Biochemist: The target is dethiobiotin synthetase from Actinomycetes: MSAYQVAVCGPRDCTDLDAAHAREVGRLLARAGATVLCGGGTGVMAAVAEGASRAGGLVIGVRPDTDRSTACTGLSAVLYTGMGEARNAILVSSADAVIVIGGSWGTLSELALAQRRGGIPVVSLGGWRILDVEGRPIDAAVAVTDPAAAVEVALRDV

The starting binder is a nanobody: QVQLVESGGGLVQPGGSLRLSCAASGFTIDDYRMTWVRQAPGKGPEWIATIYSSNSTRYADSTKGRFTISRDNAKNTLYLQMTSLKPEDTALYYCARVGVGRGGRSYFQYRGPGTQVTVSS

This is the structural model for those sequences.
Amino acid sequence: MSAYQVAVCGPRDCTDLDAAHAREVGRLLARAGATVLCGGGTGVMAAVAEGASRAGGLVIGVRPDTDRSTACTGLSAVLYTGMGEARNAILVSSADAVIVIGGSWGTLSELALAQRRGGIPVVSLGGWRILDVEGRPIDAAVAVTDPAAAVEVALRDV
Amino acid sequence: QVQLVESGGGLVQPGGSLRLSCAASGFTIDDYRMTWVRQAPGKGPEWIATIYSSNSTRYADSTKGRFTISRDNAKNTLYLQMTSLKPEDTALYYCARVGVGRGGRSYFQYRGPGTQVTVSS
């Protein structure tokens, strides 16, 4: 029986708003007793680790490289995979819920992996929109506009 | 120190109303999922209502439409407004701060001692 684990994904180069959202998501997840999984790099990854660790949360970083100097602060434990972007599958497969904050191609790949996996809550906070060829939204994730809503959806007890 | 202290209980006639308060200290109430639970003598606990950090709310079917959960963040206080009270609403009512635990199930991180509500003619 494992702890409830939430993967928080987002760009390594993010807006100030995305970073603020990530810090708040991290804080709320930690206060709810969830374990935070992140990529352990810069941007959203660093911000969520900061928010969660300051609130006393358990934060696990899953790094794409083996260079120990690149991990952000605030991580309770770090997995240096050397797998590059393939590490995204580890994050998504380990999660009981996924929150995507902001948008980039890397972040989109994590969203796509989460959608393909299925069976868990997937939340988009300020992320990219995906449309089919006819311009219709593909409802890939629950879109929210604020951190508290993102955490509520991610922690929804069924 | 985290504390939750309920008040506002008492004796009320059927059809009456009461407002319960849950004063929180040691944490900011709007950062957490907060819930009201009641326990009648000789029965297990019964979930009543939850308010989320997002301000969304959920209610048990047994009290839906009669009870309203709310909070005042400036006073750091949770409320339960009860109307159309029935004898079967007689119970100890307590508030709790809720976390997510094993298997994604909710658990009480802290709960108050409760306030007694007795509905009787």

Where does it sit?

Structural biologist: On the target's helical stretches E24 to A32 and A148 to R156, plus nearby loops and both chain ends. Numbering is sequential along each chain, with no antibody scheme. Every structure and outcome here is predicted, and none is measured.

Biochemist: Where does S56Q stand relative to the starting design?

Structural biologist: Behind it in predicted binding. S56, in CDR2, hydrogen-bonds to target E152, and the glutamine variant cannot be placed reliably. The longer side chain may fit that spacing poorly.

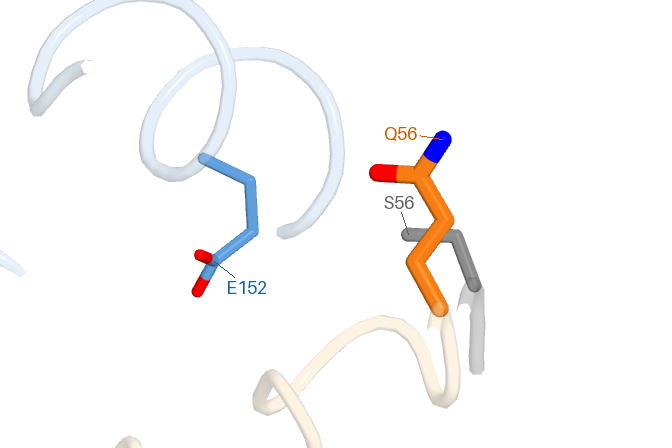
S56Q beside target E152, with the old side chain gray, the new one orange and the target blue. Each close-up shows one of several predicted models, with close polar atoms joined by dashes; the discussion ignores those that don't recur across predictions.

Biochemist: What is the net effect of R33D?

Structural biologist: A net loss in computed binding. R33, in CDR1, hydrogen-bonds to the backbone of target L155. Aspartate cannot donate that bond, though without a dependable pose the cause is uncertain.

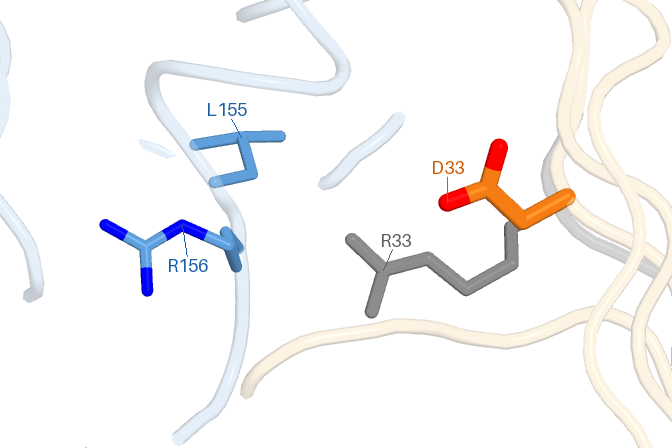
R33D overlaid on the earlier design's pose, near target L155 and R156.

Biochemist: What would you anticipate from D31E?

Structural biologist: A predicted decline. D31, in CDR1, forms salt bridges with target R27 and R31, despite the like charge of target E24 nearby. The variant's placement is uncertain, but glutamate keeps the charge, so reach probably matters too.

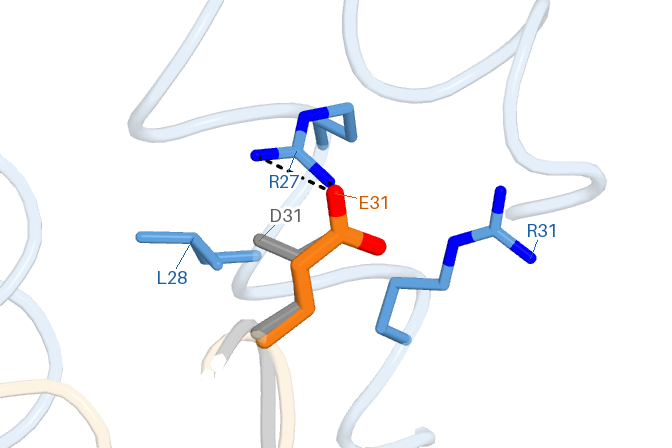
D31E with target R27, L28 and R31.

Biochemist: Do D30S and S53T together improve or spoil binding?

Structural biologist: They are expected to improve it, making this design the current lead. Binder position 30 has no stable contact either way. In CDR2, S53 grazes target L28 and A148, and T53 only A148. Binder Q109 gains a hydrogen bond to the backbone of target A32. These contacts explain little, and neither mutation can take the credit alone.

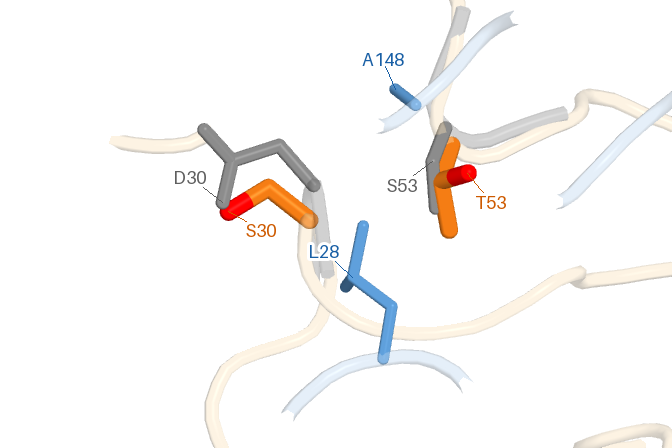
S53T and D30S with target L28 and A148.

Biochemist: Give me a call on D31S: keep, cut or indifferent?

Structural biologist: Cut; modelled binding worsens sharply, and no convincing pose emerges. In the current lead, D31 pairs with target R27, a salt bridge that neutral serine cannot supply.

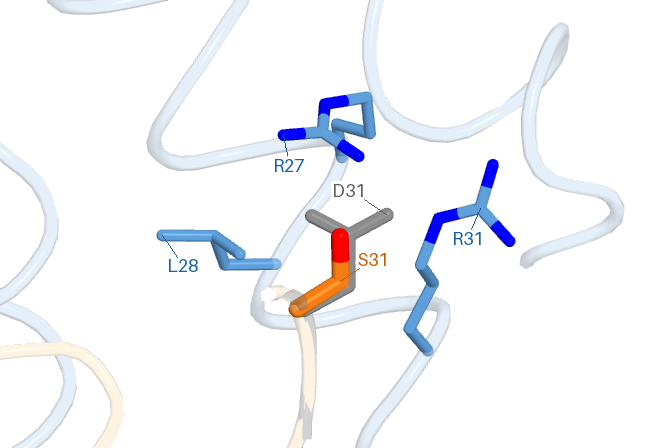
D31S overlaid on the earlier design's pose, near target R27, L28 and R31.

Biochemist: Is R33F predicted to improve on the current lead?

Structural biologist: Yes, greatly, and it carries forward. R33 by now only brushes target L155, whereas phenylalanine rests against target E152, L155 and R156. The ring plausibly suits a surface made of leucine and the carbon stems of charged side chains. Binder Y52 also gains contact with target R156, and binder D31 with target L28, though D31 again lies near the acidic E24 and binder S54 loses target A148.

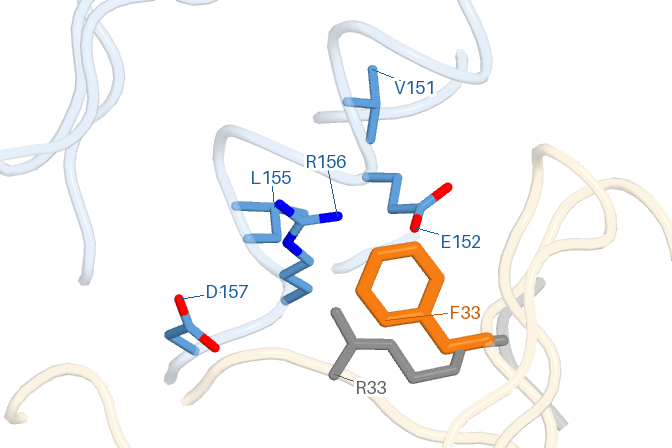
R33F with target V151, E152, L155, R156 and D157.

Biochemist: Where does the design with D31I and S54I stand?

Structural biologist: Far behind the current lead in the predictions, with no trustworthy pose. Binder D31 bridges to target R27 and R31, while binder S54 touches target A149 and hydrogen-bonds to E152. Isoleucine can make neither polar interaction, so either mutation could be responsible.

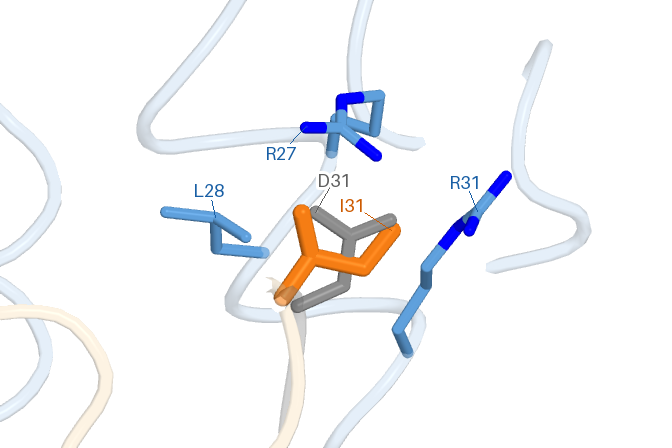
D31I overlaid on the earlier design's pose, near target R27, L28 and R31.

Biochemist: What is the net effect of V100L with S106I?

Structural biologist: A large loss in predicted binding. In CDR3, V100 nestles among target Y4, A34 and V158, its backbone bonded to that of A32, and S106 hydrogen-bonds to the backbone of target V158. The variant's pose is unresolved. Leucine's shape may fit poorly, the missing hydroxyl may matter, or both.

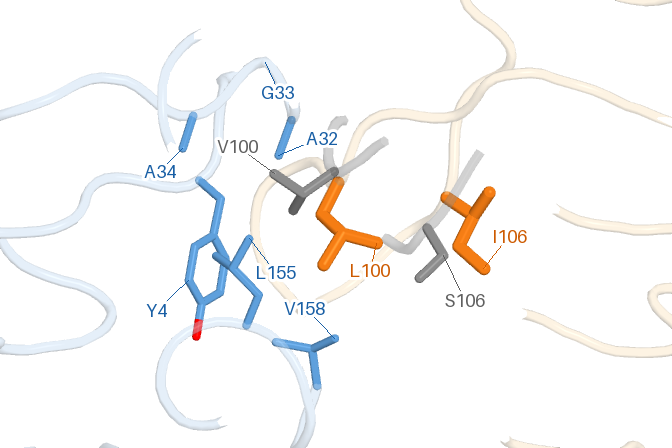
V100L and S106I with target Y4, A32, A34, L155 and V158.

Biochemist: What would you expect from S54T with S56G?

Structural biologist: A steep decline in computed binding. Both binder serines hydrogen-bond to target E152. Glycine removes a hydroxyl, and threonine's extra methyl might crowd the helix near target A149. That remains inference, since this design has no reliable placement.

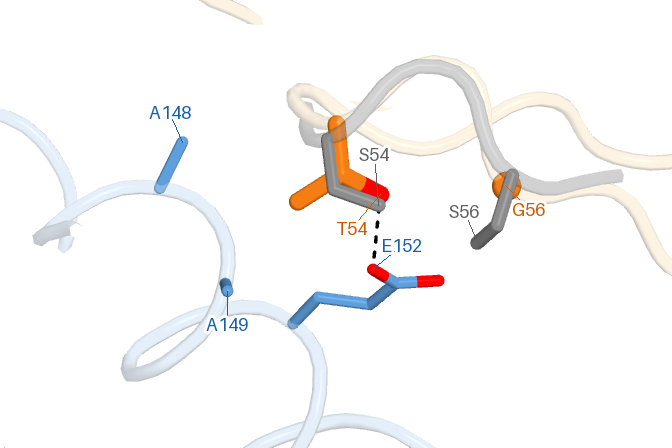
S54T and S56G with target A148, A149 and E152.

Biochemist: Do Y32N and Y52L help or spoil binding?

Structural biologist: They are predicted to spoil it badly, leaving the pose in doubt. Binder Y32 lies against target R31, and binder Y52 against target E152 and R156. Broad rings probably cover those long side chains better than smaller replacements, but the two effects cannot be separated.

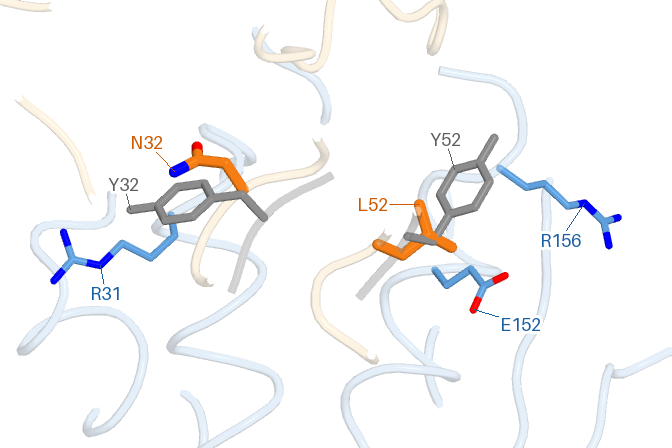
Y52L and Y32N with target R31, E152 and R156.

Biochemist: Keep, cut or indifferent on S106H?

Structural biologist: Keep; modelled binding improves. Serine's hydrogen bond to the backbone of target V158 gives way to one from histidine to the backbone of L155, and the ring leans on target R156. Combining bonding with packing may be the advantage. Binder S54 adds a backbone hydrogen bond to target E152, and binder V100 trades packing against target V158 for A32.

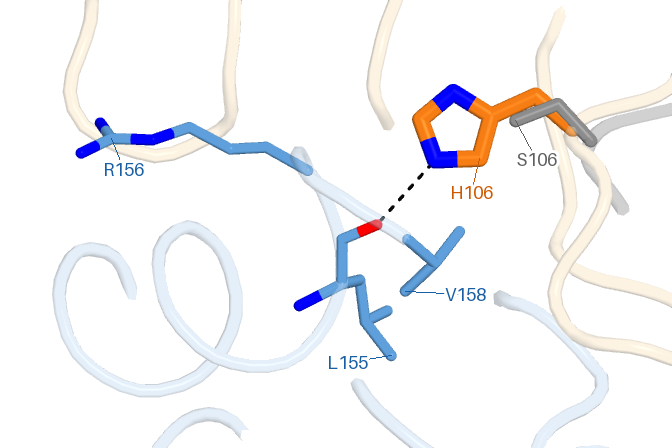
S106H with target L155, R156 and V158.

Biochemist: Is S56G with G103I an improvement on the current lead?

Structural biologist: No, a predicted step backward. Binder position 56 loses its hydrogen bond to target E152. G103, in CDR3, bonds backbone to backbone with target S2, whereas isoleucine merely skims target S2, Y4 and D96. The lost bonds seem to outweigh new contacts from binder V100 and H106 to target V158, though neither mutation is isolated.

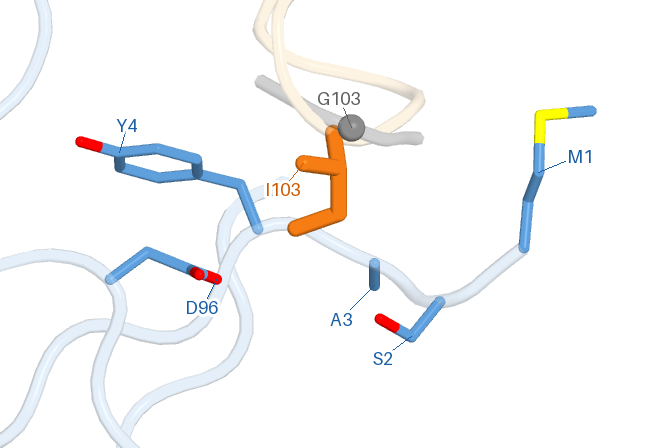
G103I with target M1, S2, A3, Y4 and D96.

Biochemist: Where does R58Y stand?

Structural biologist: Behind the current lead in computed binding. R58, in CDR2, lies against target R156 despite their like charges and forms a salt bridge with target D157. Tyrosine instead hydrogen-bonds to target E152, and among other shifts binder F33 loses target R156. The new bond apparently does not repay those losses.

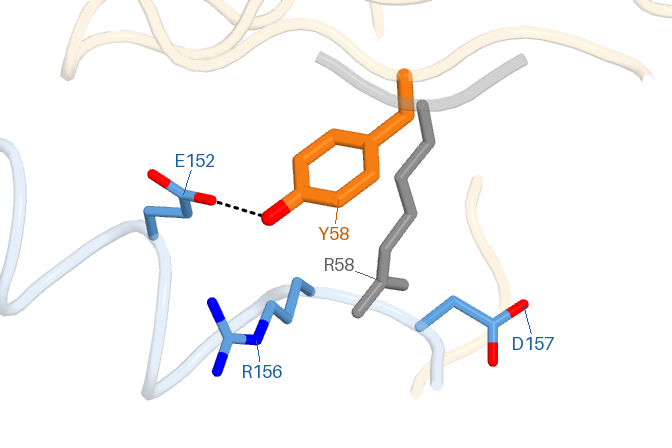
R58Y with target E152, R156 and D157.

Biochemist: What is the net effect of N55G with V100I?

Structural biologist: A net gain in predicted binding, so both carry forward. Binder position 55 hardly meets target E152 before or after. I100 keeps valine's backbone bond and its contacts with target Y4, A32, A34 and L155, and also reaches V158. Fuller coverage of this hydrophobic patch is a plausible reason, although the glycine may contribute.

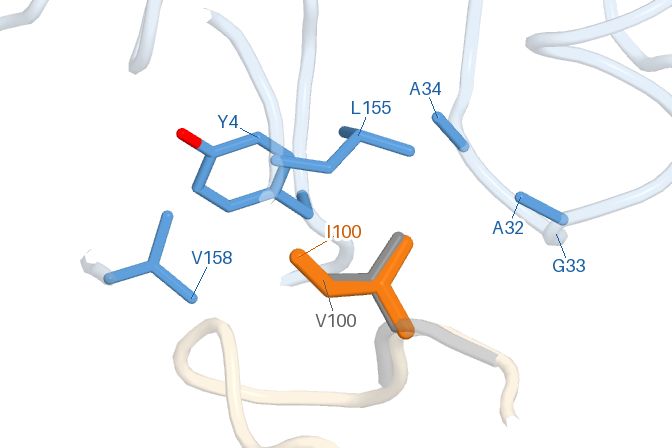
V100I with target Y4, A32, A34, L155 and V158.

Biochemist: What would you anticipate from F33W with R58Y?

Structural biologist: A large predicted decline. Binder F33 contacts target E152, L155 and R156, but tryptophan retains only L155. Binder Y58 hydrogen-bonds to target E152 and R156, giving up the salt bridge to D157. R58Y alone costs less in the preceding lead, which suggests that the bulkier ring adds to the damage.

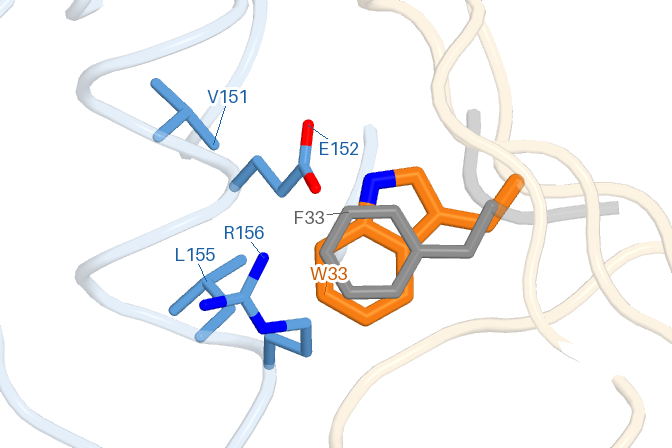
F33W with target V151, E152, L155 and R156.

Biochemist: Which design ranks best overall?

Structural biologist: The one carrying D30S, R33F, S53T, N55G, V100I and S106H. Its interface is confidently modelled, and it is predicted to bind far better than the start: QVQLVESGGGLVQPGGSLRLSCAASGFTISDYFMTWVRQAPGKGPEWIATIYTSGSTRYADSTKGRFTISRDNAKNTLYLQMTSLKPEDTALYYCARVGIGRGGRHYFQYRGPGTQVTVSS

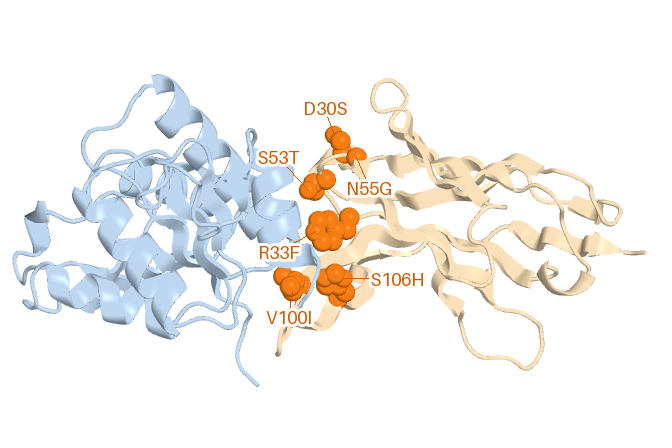
The final complex, with the target pale blue, the binder pale orange and side chains that differ from the start as orange spheres.

Biochemist: What does this target want from a binder?

Structural biologist: The predictions favor close-fitting rings and hydrophobic side chains: F33 and Y52 against the target helix bearing E152 and R156, Y32 against target R31, I100 in the patch around target Y4 and L155, and H106 both packing and hydrogen-bonding beside target R156. Around these they favor specific polar partners: a short acid at 31 for target R27, serines at 54 and 56 for target E152, arginine at 58 for target D157, and glycine at 103 against the backbone of target S2.

They disfavor lengthening or neutralizing binder D31, an acid at 33, glutamine at 56 and tyrosine at 58. On the weaker evidence of paired mutations, they also argue against tryptophan at 33, leucine at 100, bulk at 103, branching at 54, glycine at 56, isoleucine at 106 and shrinking Y32 and Y52.